# Fitting an antibody to a PqqD family chaperone

An antibody facing both exposed arginines and water-shy helical side chains has to supply polar partners for the former while burying the latter. That was the problem posed by this site on the HPr-rel-A system PqqD family peptide chaperone from Labrys. All structures and binding effects here were computed, not measured.

Target: MTSADSVRYRAVAGLERTLLPDGCAVYDRGRREIHYLNPAATAILALCGTANDRESIAEALQGLFNLPAAPSEDVGACIDTLAEKGLIEIQIDPFGRTDRT

Starting antibody Fv: VH: DVQLQESGPSLVKPSQTLSLTCSVTGDSITSDEWSWIRKFPGNRLEYMGYVDSDGETEYNPSLKSRISITRDTSKNQYYLDLNSVTTEDTATYYCANDGIQYWGQGTLVTVSA VL: DIVLTQSPATLSVTPGNSVSLSCRASQSISFFLHWYQQKSHESPRLLIKYVAVLHSGIPSRFRGRGRGTRFRLSINSVETEDFGMYFCQQDLQLSYTFGGGTKLEIK

Backbone model:
């Protein structure tokens, strides 16, 4: 079942990651651009390796970084920034298929 | 539900090409990345490579000279060809989706003279 | 290649007790580490993605932690259905690799 409340994001293809001490450098072959991401942004981009929604991403970051609460606002802002940079995009589902777990 | 099923011969002679098919149901193969993994006797797992949603491939460097992964979107299938096999290629071969969340049942392929 | 070393190779436990399995990477993989379970005569199944994110349908008695080069999978109060092989796997680099596995068996 598709939830109209659940926008899902997926990382674009063709990204090459290089691990840095405090995040990663991401080379986007398609746009020929390099982006530097902090640890949280790196995790968010990785979590979008499969289509994923904001709430699930925030919960995953809470567990991964041992935070007292899910950082929903910070995750939302980071997702918007990653999408603006072209590193993630909204998952398009042409047939309304929704069995994503 | 996504389901994956491997098919192909269970016995291949050395120097021949090992060819396997993965049939996918419950999702379109153009909406995900699809992988081949094998498990050797002794429980060692090896990631072989994938084909992505655009049809582009990436392979394990140790296999790159003899592996090919292709797909047929009209049949919702993707394929493994492994050339010039030796007895060391005897393994259980699995297909799997992106993130290796769902695995096929596995098919044992024995390479023997 | 990034080598993942799992220890111990075999772990014997009485149901109801808790266990911890180790996975060590030959170089930092940050949080790009995942855990799989494989029972006899079954295909592997995903337990945990990205160190600590439980896959859908996995009981909360499974927990993961770690970062960098050292990772652990914990199982609180082991149940009889938990016996089998456990593998860690990294996907930081394209030559994705698996650990050699830990066999969890009944004591």
């Amino acid at each position: 079942m598709t939830s109209a409340d659940s926008v899902r994001y997926r990382a674009v293809a063709g990204l090459e990651r290089t691990l840095l001490p405090d995040g990663c450098a991401v080379y986007d072959r398609g746009r020929r651009e390099i982006h530097y991401l902090n640890p949280a942004a790196t995790a968010i981009l990785a979590l979008c390796g499969t289509a994923n929604d904001r709430e699930s991403i925030a919960e995953a970051l809470q567990g991964l970084f041992n935070l007292p609460a899910a950082p929903s606002e910070d995750v939302g802002a980071c997702i918007d920034t990653l999408a603006e940079k072209g590193l993630i995009e909204i998952q398009i589902d042409p047939f309304g298929r929704t069995d994503r777990t | 539900d996504v389901q994956l099923q491997e098919s192909g011969p269970s016995l291949v002679k050395p120097s021949q090409t090992l060819s396997l098919t993965c049939s996918v149901t419950g999702d379109s193969i153009t909406s995900d990345e699809w992988s081949w993994i094998r498990k050797f006797p002794g429980n060692r797992l090896e990631y072989m490579g994938y084909v992505d949603s655009d049809g582009e491939t990436e392979y394990n460097p140790s296999l790159k000279s003899r592996i090919s992964i292709t797909r047929d979107t009209s049949k919702n299938q993707y394929y493994l060809d492994l050339n010039s096999v030796t007895t060391e290629d005897t393994a259980t071969y699995y297909c799997a989706n992106d993130g290796i969340q769902y695995w096929g049942q596995g098919t044992l392929v024995t390479v023997s003279a | 290649d990034i080598v993942l070393t799992q220890s111990p190779a075999t772990l014997s436990v009485t149901p109801g007790n808790s266990v911890s399995l180790s996975c060590r990477a030959s170089q930092s993989i940050s949080f790009f580490l995942h855990w799989y379970q494989q029972k006899s005569h079954e295909s592997p199944r995903l337990l945990i993605k990205y160190v600590a994110v439980l896959h859908s349908g996995i009981p909360s008695r499974f927990r993961g932690r770690g970062r960098g080069t050292r990772f652990r999978l914990s199982i609180n109060s082991v149940e009889t259905e938990d016996f089998g092989m456990y593998f860690c796997q990294q996907d930081l680099q394209l030559s994705y690799t698996f650990g050699g596995g830990t066999k969890l068996e009944i004591k």

Numbering runs sequentially along each chain. HC and LC mark the antibody's heavy and light chains, and unprefixed residues belong to the target. Each round modified the parent, the best design so far.

## Round 1: HC D27E and LC F32L

LC Phe32 rested against Arg17, Thr42 and Ala46, while HC Asp27 had no stable partner. With these substitutions, the antibody was predicted to bind less avidly, and the parent stayed. No reliable complex emerged, but leucine may have covered less surface than the ring.

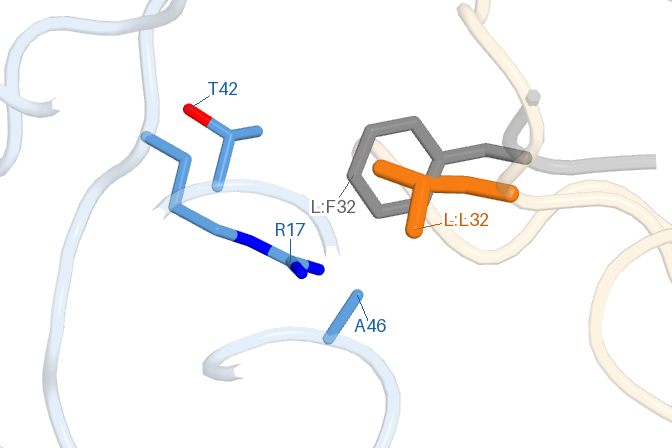
LC F32L near Arg17, Thr42 and Ala46, with the old side chain gray, the new one orange and target residues blue. Dashes in these pictures mark polar contacts in a single prediction; only those that persist from model to model count as bonds in the text.

## Round 2: LC F31Y and S56E

LC Phe31 lay on Thr42, Ala43 and Ala46, and LC Ser56 was unengaged. This pair tended to worsen modelled binding and was dropped. The geometry was uncertain, though tyrosine's hydroxyl could be costly to bury against alanines.

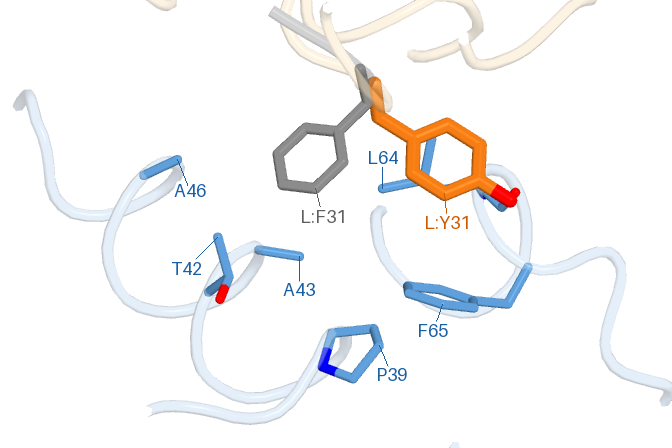
LC F31Y, overlaid on the parent's pose, near Thr42, Ala43 and Ala46.

## Round 3: LC F32W, A52Q, D91G and L92V

LC Phe32 covered its patch, LC Asp91 hydrogen-bonded through its backbone to Arg17, LC Leu92 met Leu19, and LC Ala52 was free. The prediction was weaker binding than the parent, which remained. Tryptophan may have been too bulky or valine too short, but no dependable structure settled it.

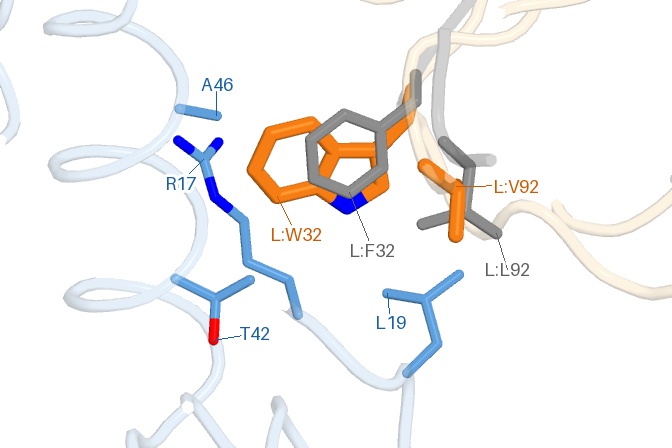
LC F32W and L92V beside Arg17, Leu19, Thr42 and Ala46.

## Round 4: HC S31G and S53R

HC Ser31 grazed Arg10, and HC Ser53 had no lasting contact. With both replaced, the antibody was expected to bind more avidly and became the parent.

The HC Gly31 backbone hydrogen-bonded to Arg10. HC Arg53 lay against Arg10 and bonded to the Ala11 backbone. Arginines can stack despite their like charges, so these contacts plausibly outweighed the repulsion.

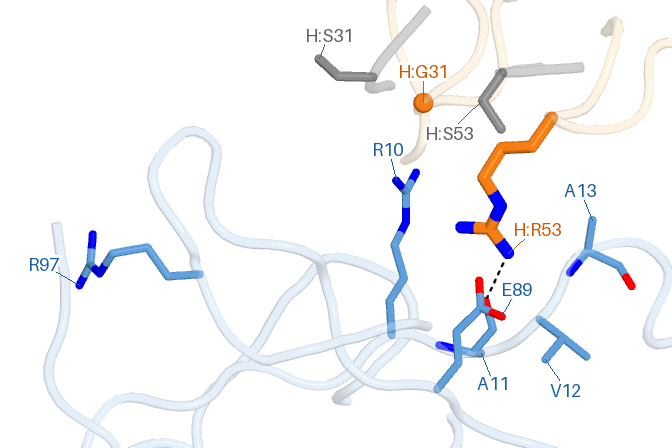
HC S53R and S31G around Arg10 and Ala11.

## Round 5: HC D52N with LC I29R and Y50R

HC Asp52 touched Ala13 and formed a salt bridge with Arg29, while LC Ile29 brushed Leu19. LC Tyr50 covered Ala46 and Leu47 and hydrogen-bonded to the Ala46 backbone. This set greatly worsened predicted binding and was discarded. Its placement was unresolved, but losing a salt bridge and putting charges beside nonpolar residues could both have hurt.

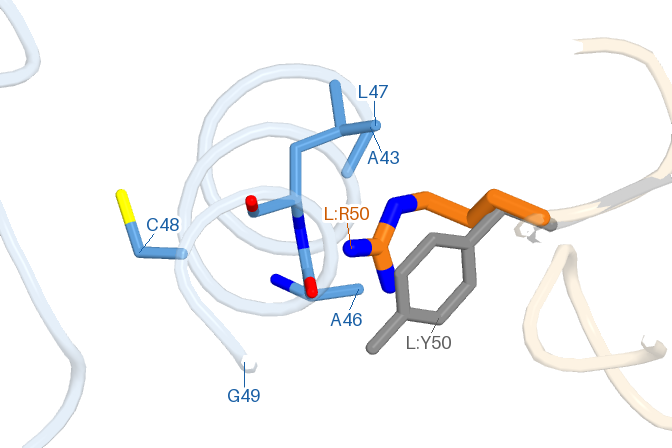
LC Y50R, overlaid on the parent's pose, near Ala46 and Leu47.

## Round 6: HC E58Y, D98N and G99D

HC Glu58 paired with Arg29, HC Asp98 paired with Arg10, and HC Gly99 skimmed Thr50. Computed binding was about unchanged, so the parent stayed. Both salt bridges vanished, as did LC Phe31's contact with Ala46, while HC Asp99 settled against Thr50. Perhaps that compensated, or the bridges contributed little.

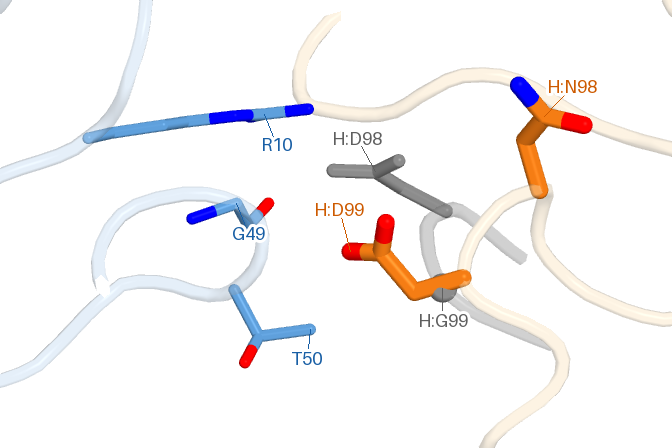
HC D98N and G99D near Arg10 and Thr50.

## Round 7: HC E33D with LC S30F and V53L

HC Glu33 grazed Arg10, LC Ser30 met Leu19, and LC Val53 met Ala60. With these substitutions, the antibody was predicted to bind far more avidly, and all were kept.

LC Phe30 additionally reached Pro39 and Thr42, and LC Leu53 added Leu64. HC Asp33 had no stable contact, and LC Phe31 left Thr42. Broader nonpolar burial may have helped, though no substitution was tested alone.

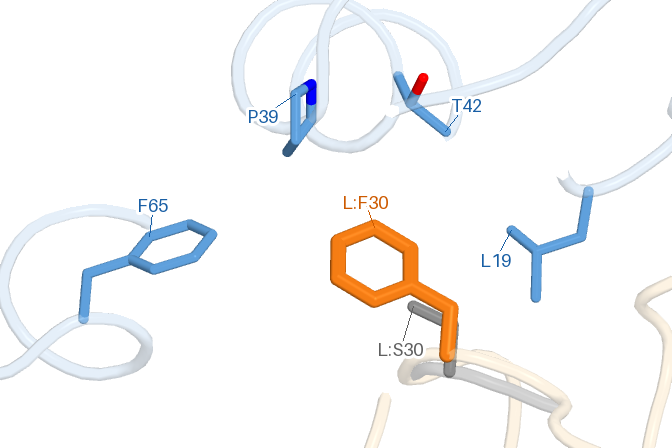
LC S30F beside Leu19, Pro39 and Thr42.

## Round 8: HC D27S and Q101R with LC F32L and L92N

HC Asp27 was free and HC Gln101 skimmed Thr50, while LC Phe32 held its patch and LC Leu92 touched Leu19. The combination sharply worsened modelled binding and was rejected. No trustworthy structure resulted, but lost hydrophobic packing was a plausible cause.

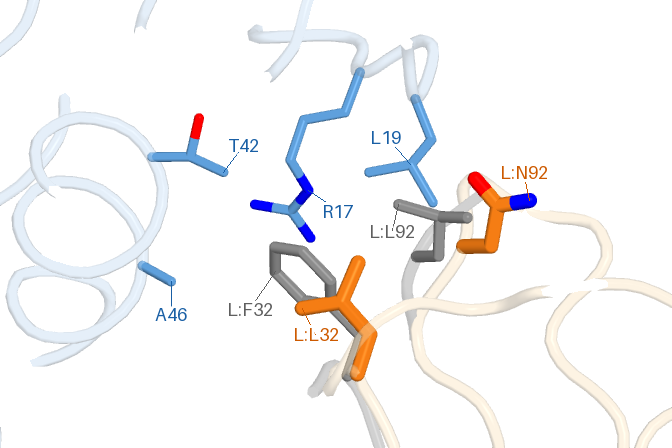
LC F32L and L92N, overlaid on the parent's pose, near Arg17, Leu19 and Thr42.

## Round 9: HC R53W and E58Y with LC S28G and F32W

HC Arg53 engaged Arg10, Ala11 and Ala13, and HC Glu58 paired with Arg29. LC Ser28 brushed Leu19, and LC Phe32 kept its usual partners. The prediction was much weaker binding, leaving the parent in place. The arrangement was uncertain, but either tryptophan might have crowded the interface.

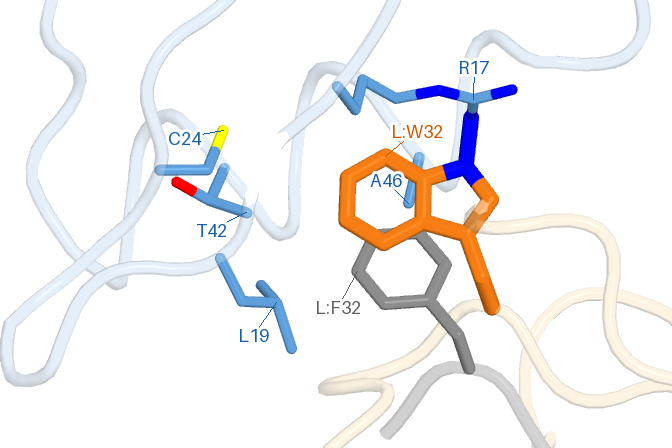
LC F32W among Arg17, Thr42 and Ala46.

## Round 10: HC D98E and Y102E with LC F30Y and F32N

HC Asp98 paired with Arg10, HC Tyr102 was unengaged, and both LC phenylalanines packed around Thr42. With these replaced, the antibody was expected to bind far less avidly and was set aside. It could not be placed reliably, though small, polar asparagine seemed a poor substitute for a packed ring.

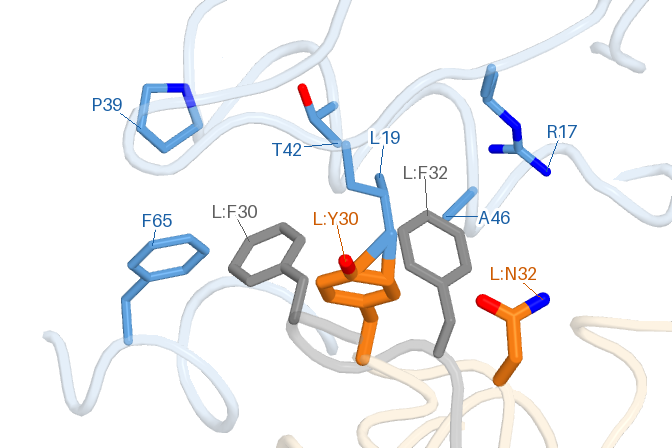
LC F30Y and F32N near Arg17, Leu19, Pro39 and Thr42.

## Round 11: HC E56G and I100L with LC A52N

Neither HC residue held the target, and LC Ala52 only grazed Leu64. This trio tended to worsen computed binding and was dropped. LC Asn52 lightly touched Gly63 and Leu64 while the HC positions stayed free, so the contacts did not explain the loss.

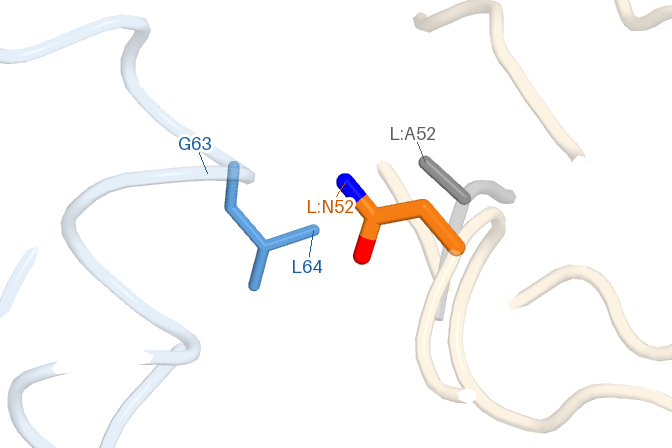
LC A52N beside Gly63 and Leu64.

## Round 12: HC G31E with LC S28R and Y50L

HC Gly31 bonded to Arg10, LC Ser28 skimmed Leu19, and LC Tyr50 held Ala46 and Leu47. Predicted binding fell far below that of the parent, which stayed. No clear binding mode emerged, but leucine lacks both tyrosine's ring and its hydrogen-bonding hydroxyl, which may have mattered.

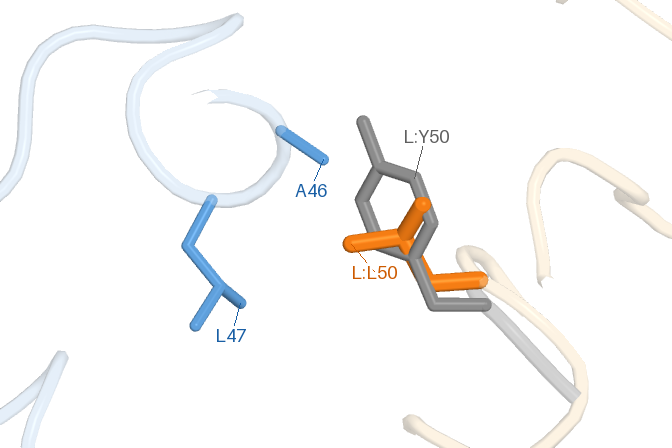
LC Y50L beside Ala46 and Leu47.

## Round 13: HC D54N and D98N with LC A52N and S95N

HC Asp54 brushed Ala13, HC Asp98 paired with Arg10, LC Ala52 grazed Leu64, and LC Ser95 was free. With asparagine at each, the antibody was predicted to bind more avidly and became the parent.

LC Asn52 hydrogen-bonded to the Gly63 backbone and pressed against Leu64. The HC 98 salt bridge disappeared, and LC Phe31 lost Ala46 and Leu64. The new bond may have helped, but LC A52N had not formed it in round 11, so context apparently mattered.

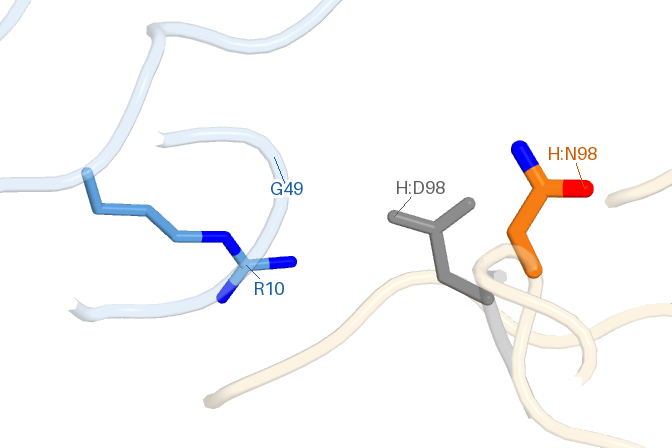
HC D98N near Arg10 and Gly49.

## Round 14: HC D27N and R53K with LC I29V and N52D

HC Asp27 was free and LC Ile29 skimmed Leu19, while HC Arg53 and LC Asn52 bonded to the backbones of Ala11 and Gly63, respectively. This set greatly worsened modelled binding and was discarded. The structure was doubtful, but both bonds may have suffered: lysine lacks arginine's flat array of donors, and aspartate cannot donate as asparagine does.

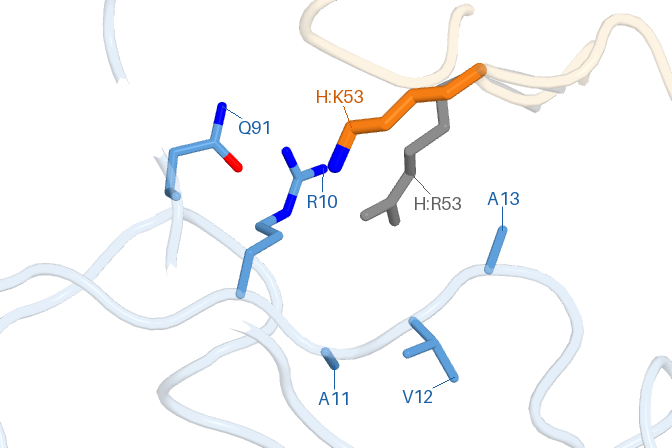
HC R53K, overlaid on the parent's pose, near Arg10 and Ala11.

## Round 15: HC G31S and E56D with LC F30S and L53I

HC Gly31 bonded to Arg10, and HC Glu56 grazed Arg29. LC Phe30 covered Leu19, Pro39 and Thr42, and LC Leu53 covered Ala60 and Leu64. The prediction was roughly unchanged binding, and the parent stayed.

HC Ser31 kept the backbone bond. LC Ser30 retained only Leu19 and LC Ile53 only Ala60, but LC Phe31 regained Thr42, perhaps compensating. Neither HC Gly31 nor LC Phe30 appeared essential here.

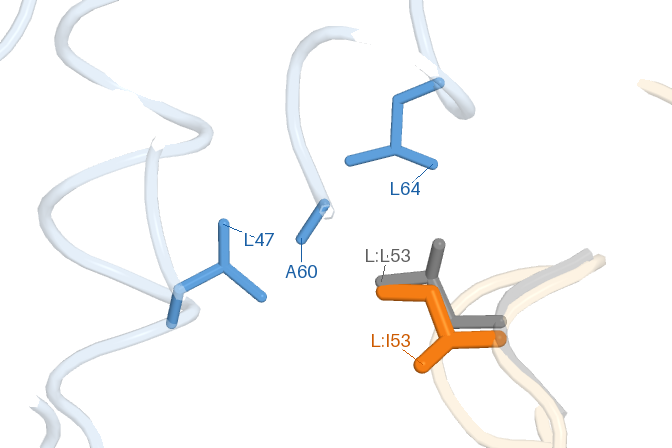
LC L53I near Leu47, Ala60 and Leu64.

## Round 16: HC G99A with LC V51A and Y96K

None of the old residues touched the target consistently. With these substitutions, the antibody was expected to bind more avidly, and they were carried forward.

Of the three, only HC Ala99 made contact, brushing Thr50. However, the antibody shifted, bringing LC Phe31 onto Ala46 and Leu64 and LC Leu94 onto Glu16. The benefit was probably indirect.

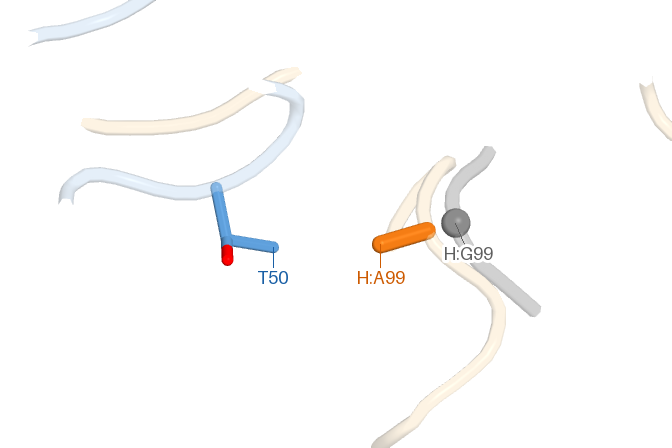
HC G99A beside Thr50.

## Round 17: HC D32L with LC S28A, F31M and Y50R

HC Asp32 paired with Arg10, and LC Ser28 grazed Leu19. LC Phe31 covered Ala43, Ala46 and Leu64, while LC Tyr50 held Ala46 and Leu47. The combination sharply worsened predicted binding and was rejected. No reliable complex emerged, but removing a salt bridge and two rings likely cost too much.

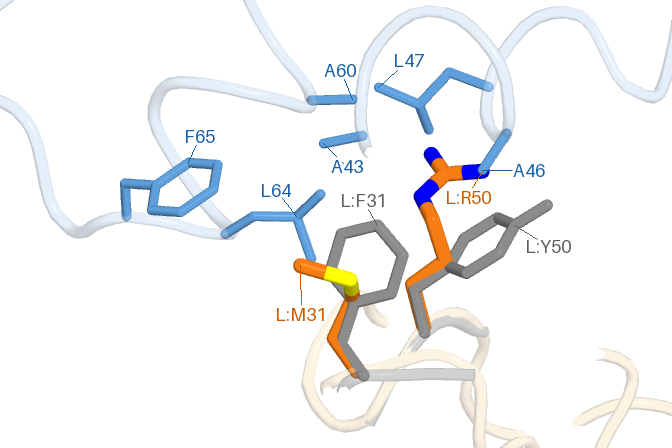
LC Y50R and F31M, overlaid on the parent's pose, near Ala43, Ala46, Leu47 and Leu64.

## The resulting antibody

The round 16 design was best overall, with a confidently modelled interface and far better predicted binding than the start. It carried HC S31G, E33D, S53R, D54N, D98N and G99A, plus LC S30F, V51A, A52N, V53L, S95N and Y96K.

Final sequence: VH: DVQLQESGPSLVKPSQTLSLTCSVTGDSITGDDWSWIRKFPGNRLEYMGYVDRNGETEYNPSLKSRISITRDTSKNQYYLDLNSVTTEDTATYYCANNAIQYWGQGTLVTVSA VL: DIVLTQSPATLSVTPGNSVSLSCRASQSIFFFLHWYQQKSHESPRLLIKYANLLHSGIPSRFRGRGRGTRFRLSINSVETEDFGMYFCQQDLQLNKTFGGGTKLEIK

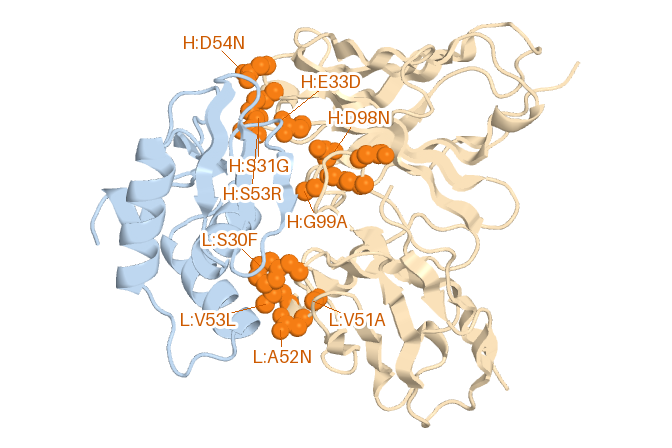
The final complex, with the target pale blue, the antibody pale orange and substituted side chains as orange spheres.

## What this target wants

The predictions favored aromatic rings around Ala46, supplied by LC Phe31, LC Phe32 and LC Tyr50. Every variant replacing one fared worse, although always alongside other substitutions. Nearby, they favored nonpolar cover for Leu19 from LC Leu92 and for Ala60 from LC Leu53, with a neutral amide at LC 52 beside Leu64. LC 30 was more forgiving.

On the charged side, the best model paired HC Asp32 and HC Asp33 with Arg10, while HC Arg53 reached the Ala11 backbone. Not every salt bridge seemed necessary, as the one from HC Asp98 could be given up.

The predictions argued against resizing LC Phe32, putting arginine or leucine at LC 50, and exchanging the hydrogen-bond donors at HC 53 and LC 52.